The target was the peptide methionine sulfoxide reductase MsrB: MAQNKIEKSEEDWKSVLTPEQYHVLRQKGTERPFSGNLYYNKEKGIYTCAACGQELFSSDTKFESGTGWPSFYDVISSDRVRLHEDNSYFMKRIEVVCSRCGSHLGHVFEDGPEPTGQRYCINSVSLGFTKEEDTGKEKE

The starting design was an 88-residue minibinder: LKELIAKIRSLRDQWKVMHAYPGDEVGDEVEEHLVKSLSEAEVEELLDQVEQGINASVMAGSSRSKKRNLRTFRRMRRALRRALRRLR

Co-folded model of the target and the binder:
């Protein structure tokens, strides 16, 4: 199940997010292709919402799309995102938002690889990343 | 924001009409005239919206309609960049 929703005023979001993060996560901007560091990231781990920290995507589903945005063929769990119809810029697209805080992450398309046929095309600015070695605790 | 969105839609529609005509040189002159009527602040705001349209079109991939949208936005961007240089 998704974690409880987080509610903050937009003024509060502006105080905790960088201007670029706010533009993308709260105002639904799309970063320029190839501008984010996480596009090139090949480390194992978990991609999180940059605004609220919710776990969204696993490195296991990340693939090279050639688009210039981090791309995933599946979500870590279906309850971590919500999908909305988006008709802006004279296109029909499906927006992907974080289910916990409502922040804009990117869009999903039907031109992705097996097994899902989906391409979650996500702004690097919308994501944090936790390396696998940092997410696991070794218990003696 | 509504007014800015309406302006960019109007400019796009005007540019679509110009592009339906085979004489691209005539279209270029009309585009320059239309953009020269804008203030520096209007040009800057329209450039931000046009850049978002380019990014959205690139992200969506390549269908025929998306390629046409991308060309339109890139042409808009060129005209607005020229106008901004003249205003500064």

The site on MsrB consisted mostly of loops. It offered exposed backbone at T30, a largely hydrophobic patch formed by W69, H107, F109 and C121, and a loop carrying Y89, F90 and M91. The binder met it mainly with helix 4, while helices 2 and 5 added contacts around the target's F90. All structures and binding effects described here were computed, and none was measured in an experiment.

The first mutant carried Q52M, in helix 4. The binder's Q52 lay against the target's G29 and Y89 and hydrogen-bonded to the backbone of T30. As a variant of the starting design, Q52M was predicted to be a weaker binder. It could not be placed reliably on the target, so its contacts were unknown. Methionine has about the reach of glutamine but lacks the amide, so losing the hydrogen bond was a likely cost.

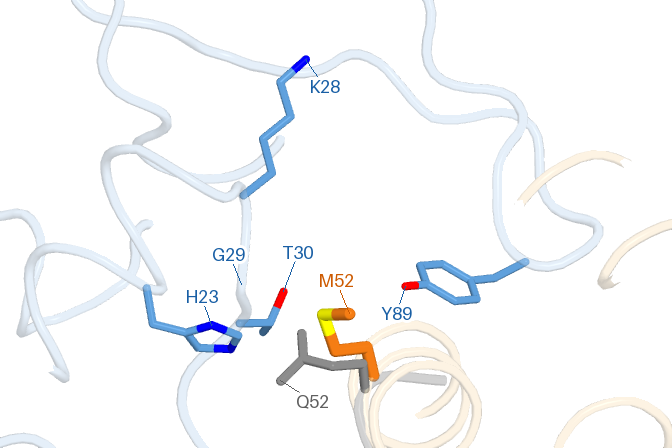
Q52M near the target's G29, T30 and Y89, with the old side chain in gray, the new one in orange and target residues in blue. These views use one predicted model apiece and draw its polar contacts as dashes; the discussion ignores those that don't recur across predictions.

M59Y changed a helix 4 residue that nestled among the target's T30, W69, H107, F109 and C121, with its backbone hydrogen-bonded to R119. Following this edit, predicted binding was reduced, and no trustworthy complex emerged. A flexible methionine can bend to fit such a crowded spot, where a rigid tyrosine ring probably could not.

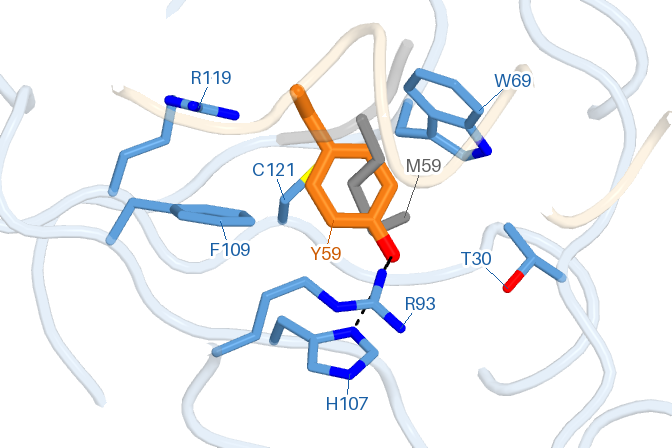
M59Y among the target's T30, W69, H107, F109, R119 and C121.

The binder's A56, also in helix 4, rested against the target's Y89. Consider A56W, which tended to worsen binding in the model and left the binder's position uncertain. The space that held a methyl group may have been too tight for tryptophan.

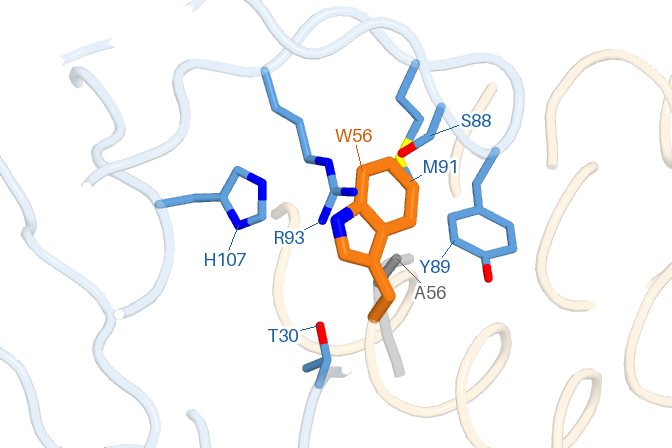
A56W laid onto the earlier design's pose, near the target's T30, Y89, M91 and R93.

N55Q lengthened the neighboring side chain, which touched the target's T30 and hydrogen-bonded to its backbone. With this edit, the binder was expected to bind less tightly. The new contacts could not be established, but since glutamine keeps the amide, the likely issue was geometry: an extra carbon can carry the group past its partner.

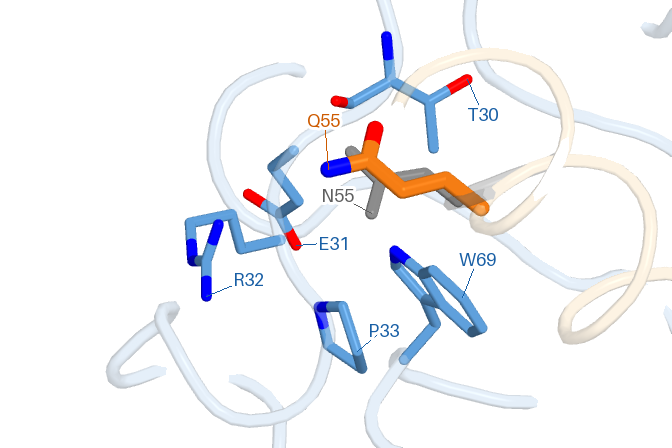
N55Q beside the target's T30 to P33 stretch and W69.

Q52S put a short polar side chain in place of the glutamine that reached the target's G29, T30 and Y89. With Q52S applied, modelled binding was reduced, and the bound arrangement was unclear. Serine can form hydrogen bonds but was probably too short here. Together with Q52M, this suggested that the position needed both length and a polar tip.

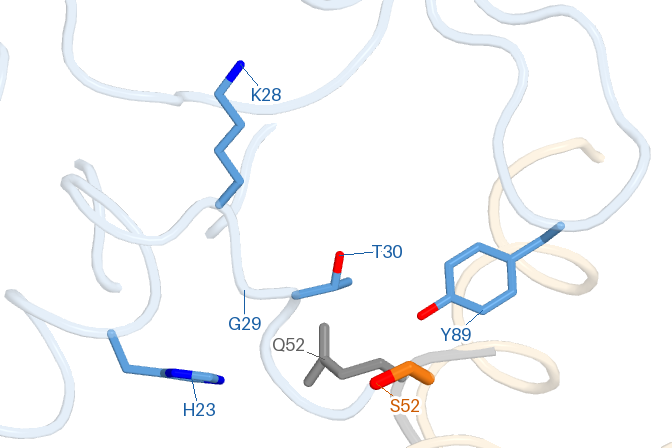
Q52S near the target's H23, G29, T30 and Y89.

S57R introduced a long, charged side chain into helix 4, where serine only grazed the target's M91. In terms of predicted binding, it was a step backward from the running best, still the starting design. No dependable placement was found, though arginine's bulk and charge plausibly sat poorly beside the target's hydrophobic loop.

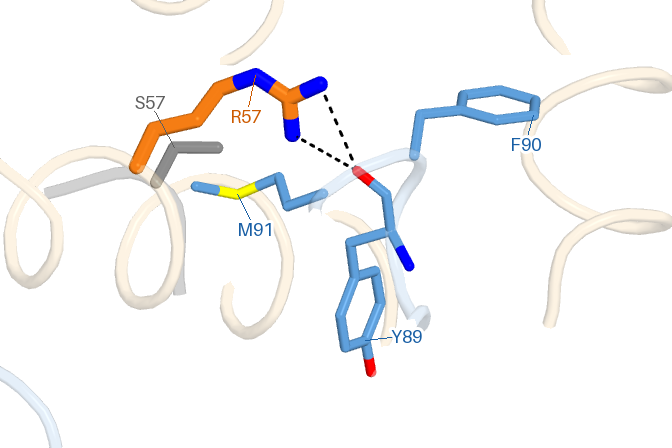
S57R near the target's Y89, F90 and M91.

S57A removed the hydroxyl from that same serine at the edge of the target's M91. This mutant was computed to be a stronger binder and became the running best. A57 still only brushed M91, and the binder's R9 lost contact with the target's F90, so the contacts did not explain the gain. Alanine favors helices more than serine does and may have steadied helix 4 without arginine's bulk.

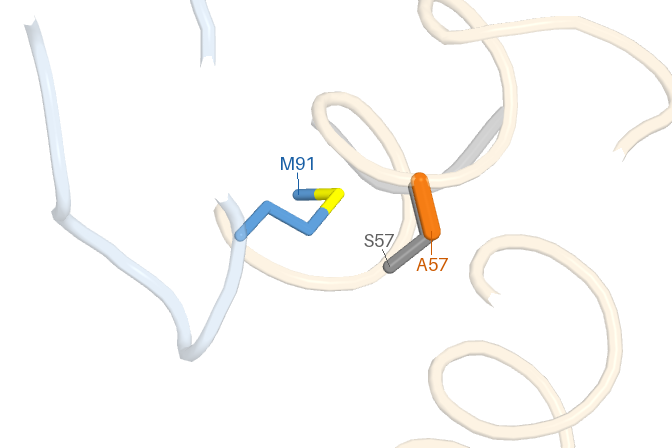
S57A beside the target's M91.

On that new background, F73R replaced a helix 5 ring that leaned on the target's Y89 and F90. Following the edit, predicted binding was sharply reduced, and the binder could not be positioned with confidence. A charged group was probably a poor substitute for a nonpolar ring against these aromatic side chains.

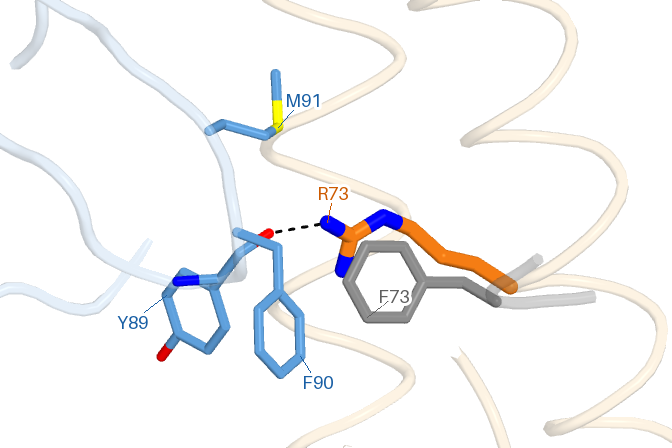
F73R near the target's Y89, F90 and M91.

Back in helix 4, the binder's V58 touched the target's W69. Consider V58F, which greatly improved modelled binding and was carried forward with S57A. F58 kept the W69 contact and also reached the target's P33, probably because a broad ring can pack against both tryptophan and proline. Elsewhere, the binder's L11 met the target's Y89 and F90, its W15 met F90, and its Q49 lost a hydrogen bond to Y89. Some of the gain may therefore have come from helix 2 engaging that loop.

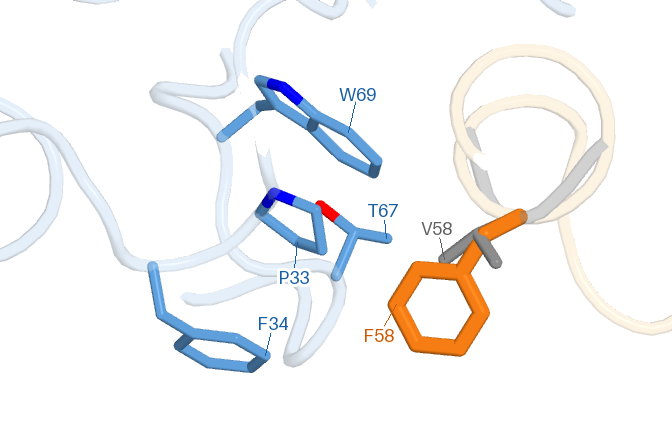
V58F near the target's P33, F34, T67 and W69.

W15Y altered the helix 2 tryptophan that now lay on the target's F90. With this edit, the binder was expected to bind far less tightly. Y15 made no lasting contact, and the binder's L11 and R12 also came away from the target, while its L1 and I5 met Y89 and F90, respectively. The smaller, more polar ring apparently could not hold helix 2 in place.

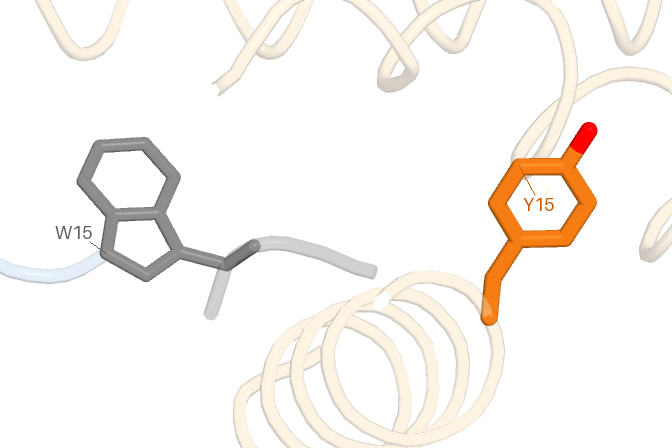
W15Y with the old binder laid onto the new pose and no target residue close enough to draw.

F73L kept the binder's position 73 hydrophobic but removed the ring that contacted the target's Y89 and F90. With F73L applied, computed binding fell steeply, leaving no reliable picture of the complex. Since arginine had also fared badly, the position seemed to need phenylalanine's size and flat face as well as its hydrophobicity.

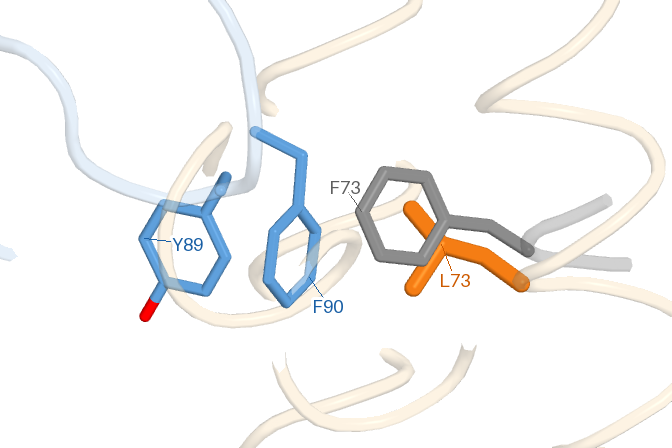
F73L laid onto the earlier design's pose, beside the target's Y89 and F90.

G61R added a side chain in the loop after helix 4, where glycine made only glancing contact with the target's D111 and R119. In terms of predicted binding, it was a long step backward from the running best. Its contacts were uncertain. Repulsion from R119 was one possibility, as were crowding and the loss of glycine's backbone freedom.

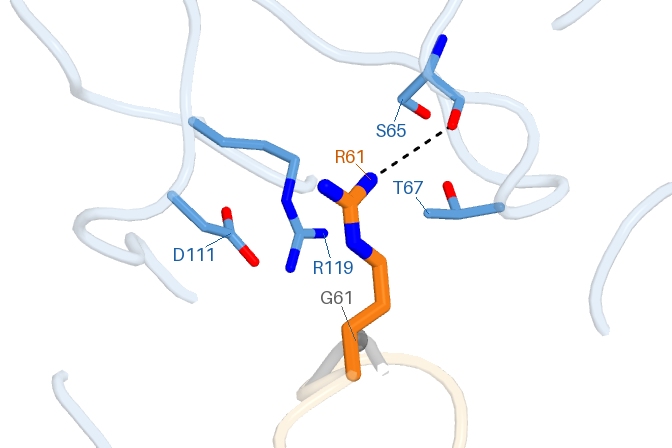
G61R near the target's S65, T67, D111 and R119.

A41S sat early in helix 4, where alanine had no consistent contact with the target. This mutant was predicted to be a much weaker binder than the running best. S41 also stayed off the target, but the binder's L11 and W15 lost their hold on the aromatic loop, while its R9 and Q49 regained their earlier contacts. Serine might have loosened the helix and shifted the fold, although no local contact explained so large an effect.

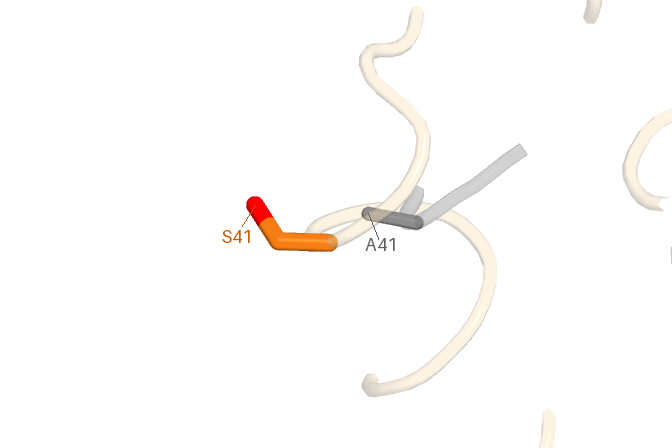
A41S, with no target residue close enough to draw.

R12L replaced a helix 2 arginine that rested on the target's F90. Following this edit, modelled binding was greatly reduced. L12 still touched F90, but the binder's L11 lost both Y89 and F90. Arginine's length or charge may have helped position the helix in a way that leucine could not.

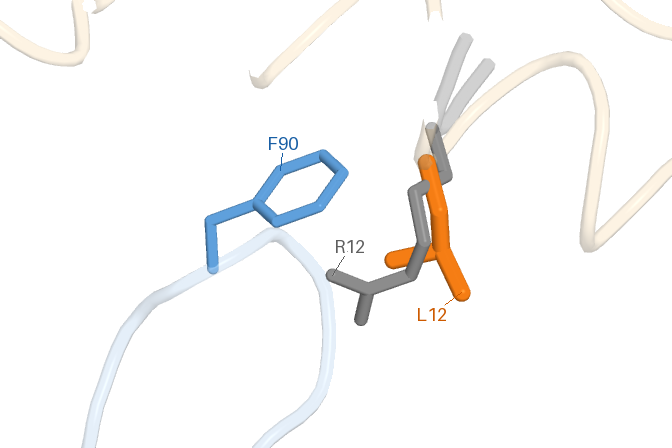
R12L beside the target's F90.

The binder's K66, in helix 5, had no stable partner on the target. Consider K66I, which tended to improve predicted binding and joined the running best. I66 settled against the target's M91, a nonpolar pairing that likely accounted for the gain. The hydrogen bond from the binder's N69 to the backbone of the target's F90, seen in the starting design, also reappeared, while the binder's A56 lost contact with Y89.

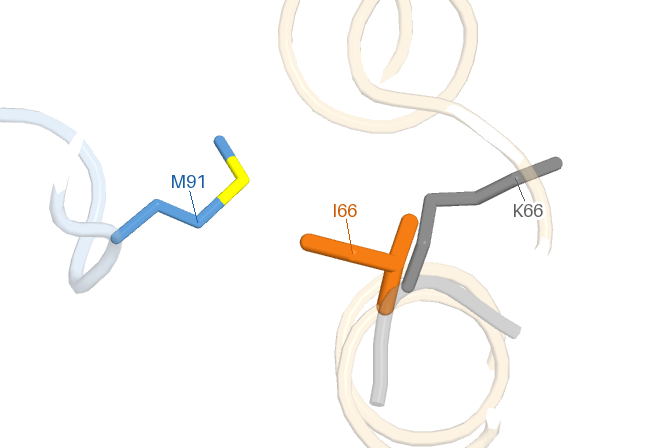
K66I beside the target's M91.

G61E placed a negative charge at the loop glycine that skimmed the target's R119. With this edit, the binder was expected to bind much less tightly. E61 hardly engaged R119 despite the opposite charge, and the binder's A56 returned to the target's Y89. Since both charges fared badly here, glycine's small size or flexibility probably mattered more than electrostatics.

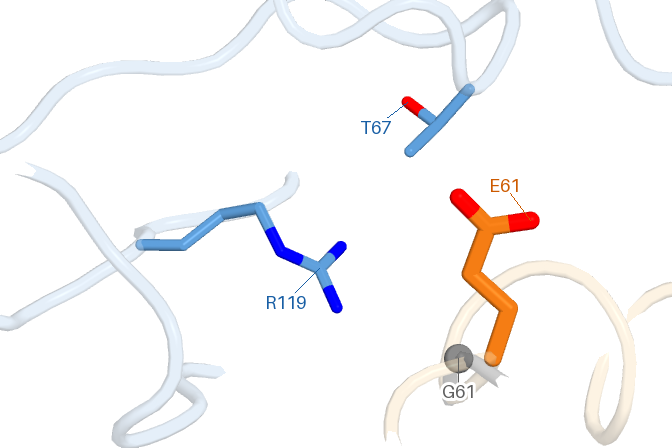
G61E near the target's T67 and R119.

The best design overall combined S57A, V58F and K66I, had a confidently modelled interface, and was predicted to bind far better than the start: LKELIAKIRSLRDQWKVMHAYPGDEVGDEVEEHLVKSLSEAEVEELLDQVEQGINAAFMAGSSRSIKRNLRTFRRMRRALRRALRRLR

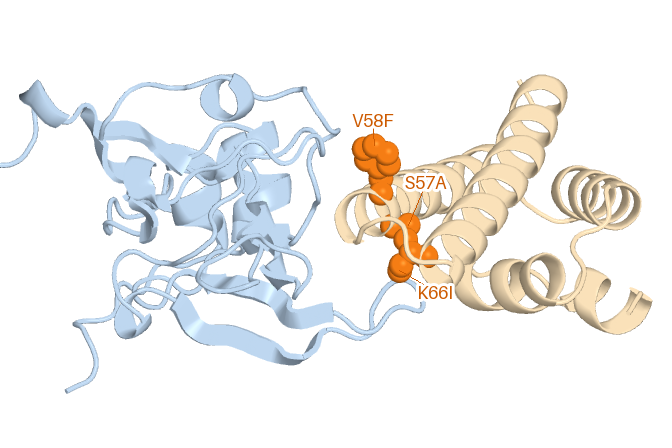
The final complex, with the target in pale blue, the binder in pale orange and the side chains that differ from the start as orange spheres.

Taken together, the predictions favored a binder that met the target's T30 backbone with amides of the proper length, Q52 and N55, with Q52 also hydrogen-bonding to the target's H23 in the final model. They favored flexible M59 among the target's W69, F109 and C121, and aromatic F58 across its P33 and W69. Around the target's Y89 and F90, they favored the binder's L11, R12, W15 and F73, along with a hydrogen bond from N69, while nonpolar A57 and I66 flanked the target's M91.

The changes to avoid, by the same predictions, were bulky side chains at binder positions 56 and 57, tyrosine at 59, either charge in place of G61, and a smaller ring at 15 or no ring at 73. Leucine at 12 and serine at 41 were also costly, suggesting that this target rewarded keeping the binder's helices in position as well as matching each side chain to its neighbors.